# Nanobody design against an Oscillospiraceae acyl carrier protein

Target, acyl carrier protein from Oscillospiraceae: MECGVISMALETIKKLLANYKHIDESLITRETTFESIGIDSLDTVDLVIDLEEAFHIIIERDETIETVGELVDIIDELSCQEG

Starting nanobody, numbered sequentially along the chain: QVQLVESGGGLVQAGGSLRLSCAASGFTSSIAEMGWYRQAPGKEREFVAAILVLFGITYYADSVKGRFTISRDNAKNTVYLQMNSLKPEDTAVYYCAVEDGDRYSRGELSLYWGQGTQVTVSS

All structures and binding outcomes here were computed, and none was measured in an experiment.

## Trial 1: L109Y

With L109Y, the binder was predicted to bind the target less avidly than the starting design. Leu109, in CDR3, had rested against the target's Ser41, Leu42 and Val45, whereas the tyrosine variant could not be placed reliably on the target. A broad ring with a polar tip may have been a poor fit for this largely aliphatic patch. The starting design remained the incumbent.

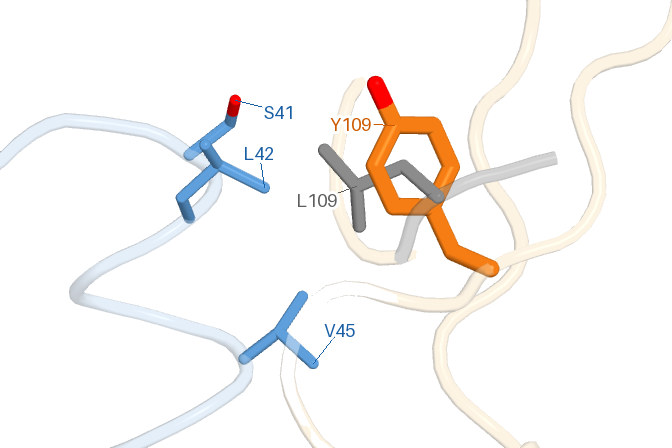
L109Y beside the target's Ser41, Leu42 and Val45, with the old side chain in gray, the new one in orange and target residues in blue. Each close-up shows one of several predicted models, with close polar atoms joined by dashes; some don't hold up in repeat predictions, and the text doesn't count them.

## Trial 2: D100G

The modelled interface after D100G was plausibly more stable, and this variant became the incumbent. Neither aspartate nor glycine at this CDR3 position kept up any contact with the target, so the contacts did not explain the gain. Shedding a negative charge near an acidic protein, or freeing the loop's backbone, might have helped.

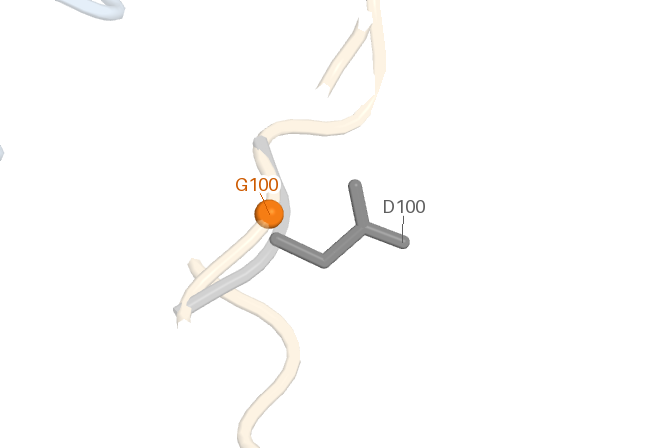
D100G, with no target residue near enough to be drawn.

## Trial 3: L54E

Predicted engagement of the target by the L54E variant waned sharply. In CDR2, Leu54 had packed against the target's Thr44 and Ile65 and shared a backbone-to-backbone hydrogen bond with Ile65. With glutamate, the binder's position became uncertain. Burying a carboxylate against such a nonpolar surface was probably costly, and the incumbent kept its leucine.

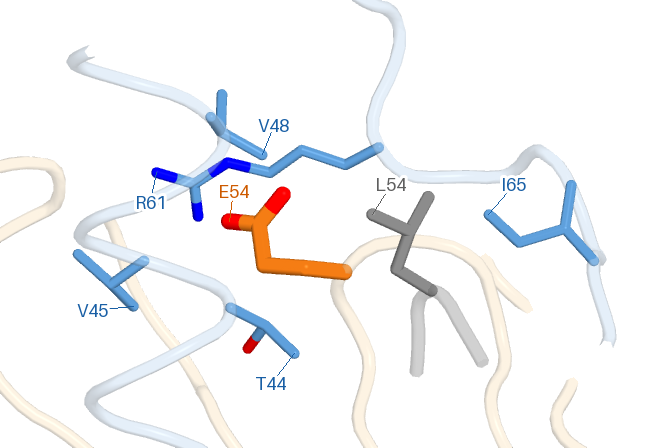
L54E among the target's Thr44, Val45, Val48, Arg61 and Ile65.

## Trial 4: F55R + G56Q

With F55R + G56Q, the binder was expected to bind far less avidly, and both changes were dropped. Phe55 of CDR2 had nestled among the target's Phe34, Ile39, Thr44 and Ile65, while Gly56 only grazed Thr64. No dependable binding geometry emerged for the variant. Putting a charge into a hydrophobic cluster was a likely cause, but losing the flexible glycine could also have mattered.

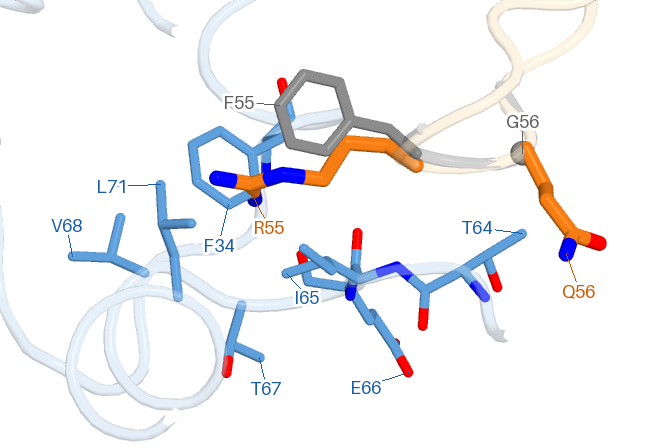
F55R + G56Q overlaid on the earlier design's pose, near the target's Phe34, Thr64, Ile65 and Leu71.

## Trial 5: R106V

The computed interface after R106V was plausibly less stable. Arg106 of CDR3 had lain against the target's Ile49 and formed salt bridges with Asp50 and Glu53. Valine preserved the packing on Ile49 but neither salt bridge. A short, wholly nonpolar side chain may have been ill suited to this acidic stretch of helix. The incumbent was unchanged.

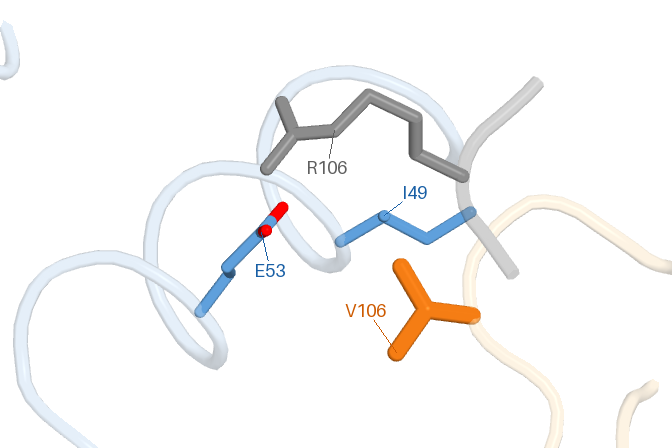
R106V near the target's Ile49 and Glu53, with the old binder superimposed on the new pose.

## Trial 6: G101Y

Engagement of the target by the G101Y variant intensified greatly in the prediction, making it the new incumbent, with Gly100 retained. Gly101 in CDR3 had scarcely reached the target's Val45, but tyrosine packed against it. The binder's Arg103 also gained packing against the target's Glu52. The ring likely covered hydrophobic surface that glycine had left open, and may have steadied the loop.

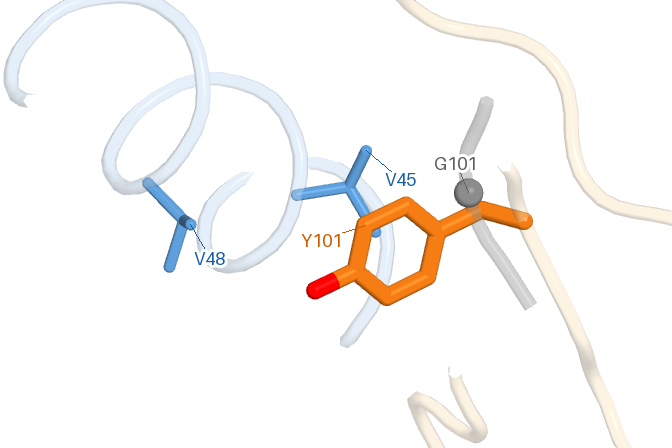
G101Y next to the target's Val45 and Val48.

## Trial 7: G107F

With G107F, the binder was predicted to bind much as before. Gly107 in CDR3 had brushed the target's Leu42, Val45 and Asp46, and phenylalanine found no lasting partner. Elsewhere, the binder's Glu33 gained a hydrogen bond to the target's Ser41, and its Arg103 a salt bridge to Glu60. These brought no clear net benefit, so the incumbent stayed.

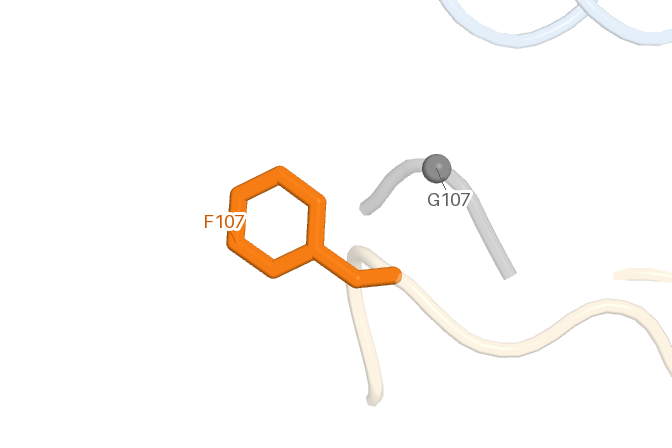
G107F, with the old binder superimposed on the new pose and no target residue close enough to show.

## Trial 8: I57H + Y59I

The modelled interface after I57H + Y59I was plausibly far less stable, and the pair was discarded. In CDR2, Ile57 had packed against the target's Phe34 and Glu35, and Tyr59 had hydrogen-bonded to the backbone of Ile39. His57 made its own bond to that backbone and lay against Glu35 and Ile39, but left Phe34. Ile59 fell out of steady contact, and the binder's Leu52 lost its packing on Ile39. The replacement hydrogen bond apparently could not offset these losses, though neither change was tested alone.

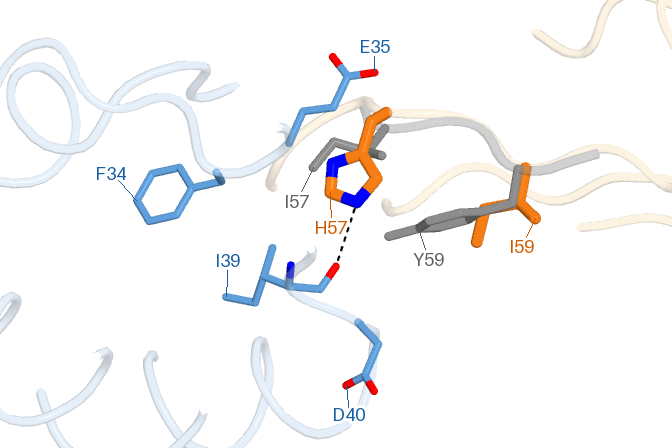
I57H + Y59I with the target's Phe34, Glu35, Ile39 and Asp40.

## Trial 9: L54Y

Computed engagement of the target by the L54Y variant waned. Like leucine, tyrosine at this CDR2 position touched the target's Thr44 and kept the backbone hydrogen bond with Ile65. Its side chain, however, lay against Val48 and Ile59 in place of Ile65. This suggested that leucine's close fit to Ile65 was worth more than a longer reach. The incumbent stood.

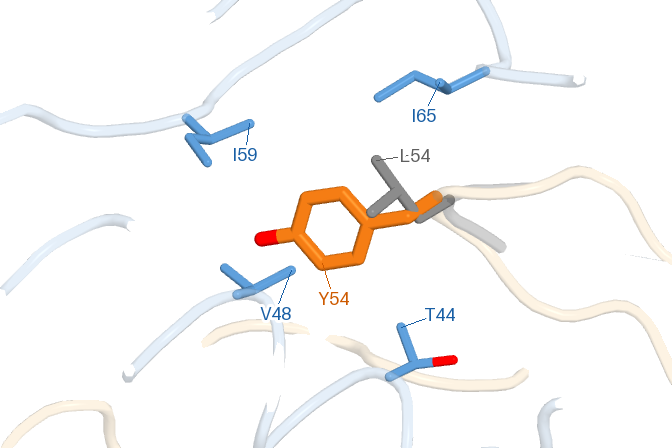
L54Y among the target's Thr44, Val48, Ile59 and Ile65.

## Trial 10: R103T

With R103T, the binder was expected to bind less avidly. Arg103 in CDR3 had both leaned on the target's Glu52 and formed a salt bridge with it, while threonine only skimmed Ile49 and Glu52. It probably lacked the length and the positive charge to engage the glutamate, and the incumbent kept arginine.

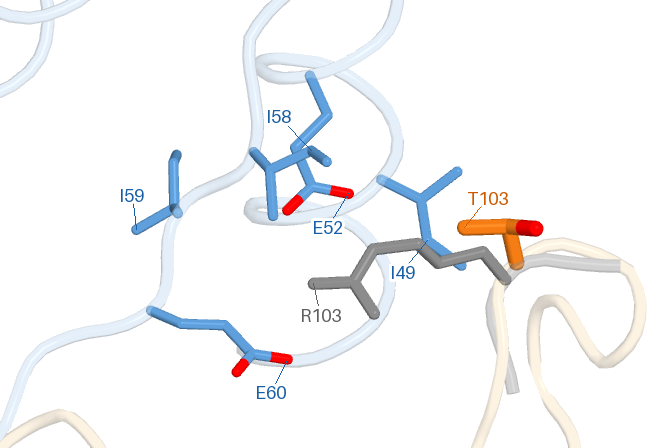
R103T near the target's Ile49, Glu52, Ile58 and Glu60.

## Trial 11: L54N + D102S

The predicted interface after L54N + D102S was plausibly much less stable, so neither change was carried forward. Asn54 retained the backbone hydrogen bond with the target's Ile65 but lost leucine's packing on Thr44 and Ile65, and the binder's Phe55 came away from Ile39. At CDR3 position 102, aspartate and serine alike only grazed the target's Ile49. Although the changes were not separated, the lost hydrophobic packing seemed the likelier cause, in keeping with the other substitutions of Leu54.

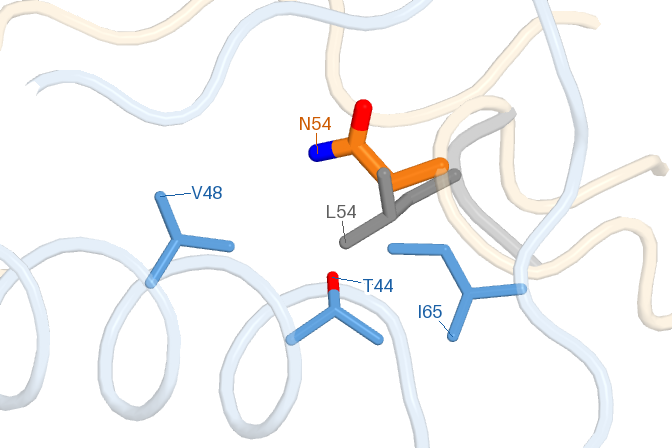
L54N with the target's Thr44, Val48 and Ile65.

## Trial 12: R106H

Modelled engagement of the target by the R106H variant persisted essentially unchanged, and the incumbent was retained. Histidine gave up arginine's salt bridges to the target's Asp50 and Glu53 and made only glancing contact with Ile49. Those bridges therefore seemed dispensable, and their loss alone could not account for the valine result in trial 5. A polar side chain may simply have suited these acidic surroundings, though the contacts left the question open.

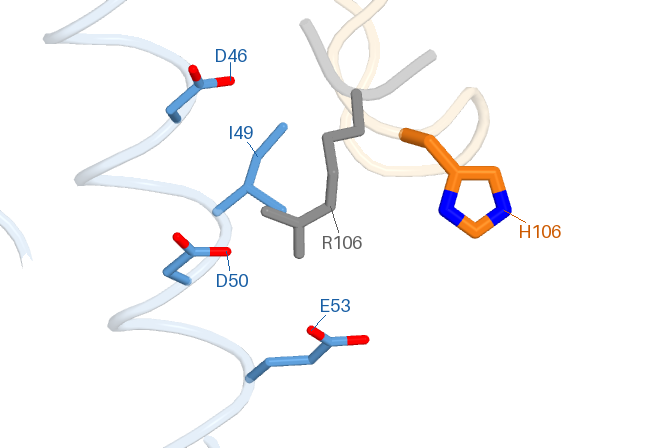
R106H facing the target's Asp46, Ile49, Asp50 and Glu53.

## Trial 13: I57V + E99K

With I57V + E99K, the binder was predicted to bind more avidly, and the pair joined Gly100 and Tyr101 in the incumbent. Val57 in CDR2 kept isoleucine's packing on the target's Phe34 and Glu35. In CDR3, Glu99 had hydrogen-bonded to the target's Ser41, which Lys99 hardly reached. The binder's Glu33 now bonded to that serine, and its Phe55 gained contact with the target's Leu47. A charge reversal favorable to an acidic target or a snugger CDR2 could each have contributed, so neither change could take the credit.

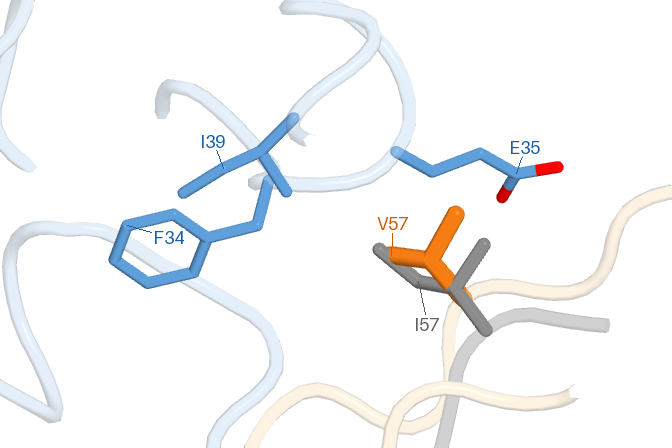
I57V beside the target's Phe34, Glu35 and Ile39.

## Trial 14: E108W + L109N

The computed interface after E108W + L109N was plausibly far less stable. In CDR3, Glu108 had held no persistent contact, and tryptophan only brushed the target's Ser41. Leu109 had packed against the target's Leu42, a contact that asparagine lost. Together with trial 1, this suggested a preference for leucine at 109, although the bulky tryptophan may have shared the blame. Both changes were set aside.

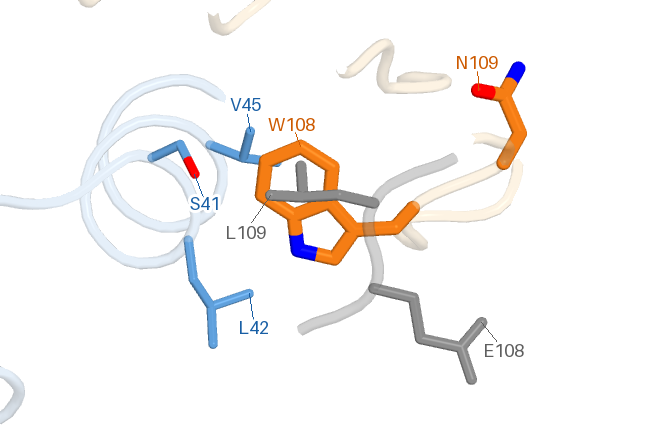
E108W + L109N near the target's Ser41, Leu42 and Val45, with the old binder superimposed on the new pose.

## Trial 15: Y101F

Predicted engagement of the target by the Y101F variant held about level. Phenylalanine packed against the target's Val45 as tyrosine had, which implied that the ring supplied the benefit at this CDR3 position and the hydroxyl added little. The incumbent kept Tyr101.

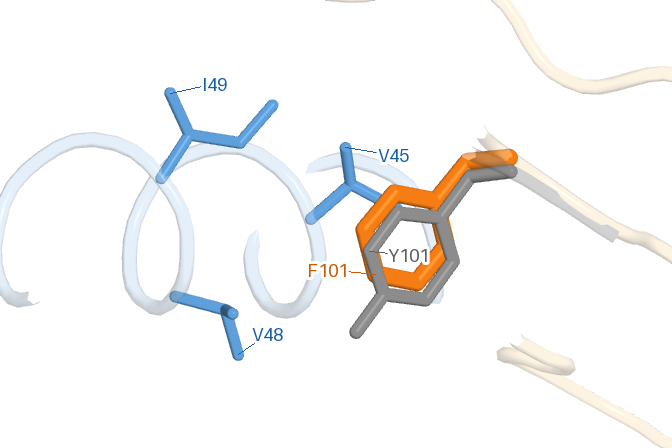
Y101F alongside the target's Val45, Val48 and Ile49.

## Trial 16: Y101R

With Y101R, the binder was expected to bind far less avidly, and the change was not kept. Arginine still lay against the target's Val45 and added a salt bridge to Glu52, while the binder's Phe55 gained contact with the target's Leu71. The contacts alone thus did not explain the loss. A flexible, charged side chain may have covered the hydrophobic surface less well than a ring, or competed with the binder's Arg103 for Glu52.

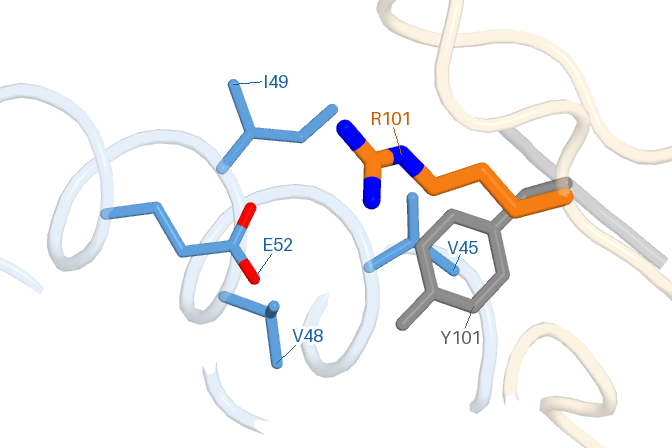
Y101R with the target's Val45, Val48, Ile49 and Glu52.

## The best design and what the target favored

The best design, from trial 13, carried I57V + E99K + D100G + G101Y. It was predicted to bind far better than the starting nanobody, with a confidently modelled interface.

Final sequence: QVQLVESGGGLVQAGGSLRLSCAASGFTSSIAEMGWYRQAPGKEREFVAAILVLFGVTYYADSVKGRFTISRDNAKNTVYLQMNSLKPEDTAVYYCAVKGYDRYSRGELSLYWGQGTQVTVSS

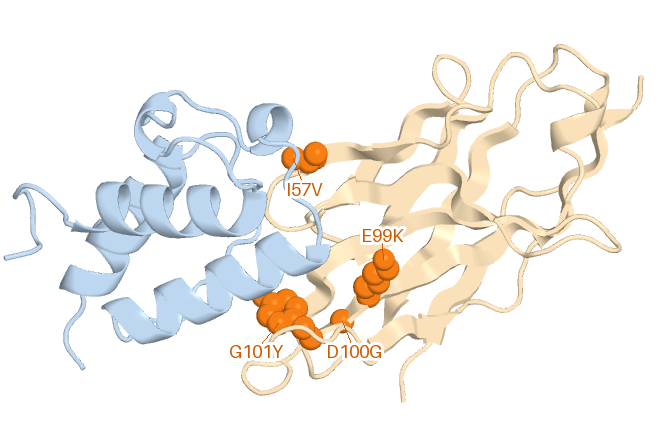
The whole final complex, with the target in pale blue, the binder in pale orange and side chains that differ from the start as orange spheres.

The predictions favored a hydrophobic CDR2, with Leu54 on the target's Thr44 and Ile65, and Phe55 among Phe34, Ile39, Thr44, Leu47 and Ile65. Valine or isoleucine at 57 covered the target's Phe34 and Glu35, while Leu52 lay along Ile39, Asp40 and Ser41. Hydrogen bonds ran from the binder's Tyr59 to the Ile39 backbone, from Glu33 in CDR1 to Ser41, and between the backbones of Leu54 and Ile65.

In CDR3, they favored tyrosine or phenylalanine at 101 over the target's Val45, leucine at 109 against Leu42, and arginine at 103 paired with Glu52. Position 106 accepted arginine or histidine. Designs without the acidic residues at 99 and 100 fared better, though only the change at 100 was tested alone.

The predictions argued against glutamate or tyrosine at 54, arginine at 101, threonine at 103, valine at 106 and tyrosine at 109. Paired changes that put polar or charged side chains at 54, 55, 57 or 109 also fared poorly. Overall, the models favored closely fitting nonpolar side chains on the target's hydrophobic patches, with positive charge reserved for its acidic edge.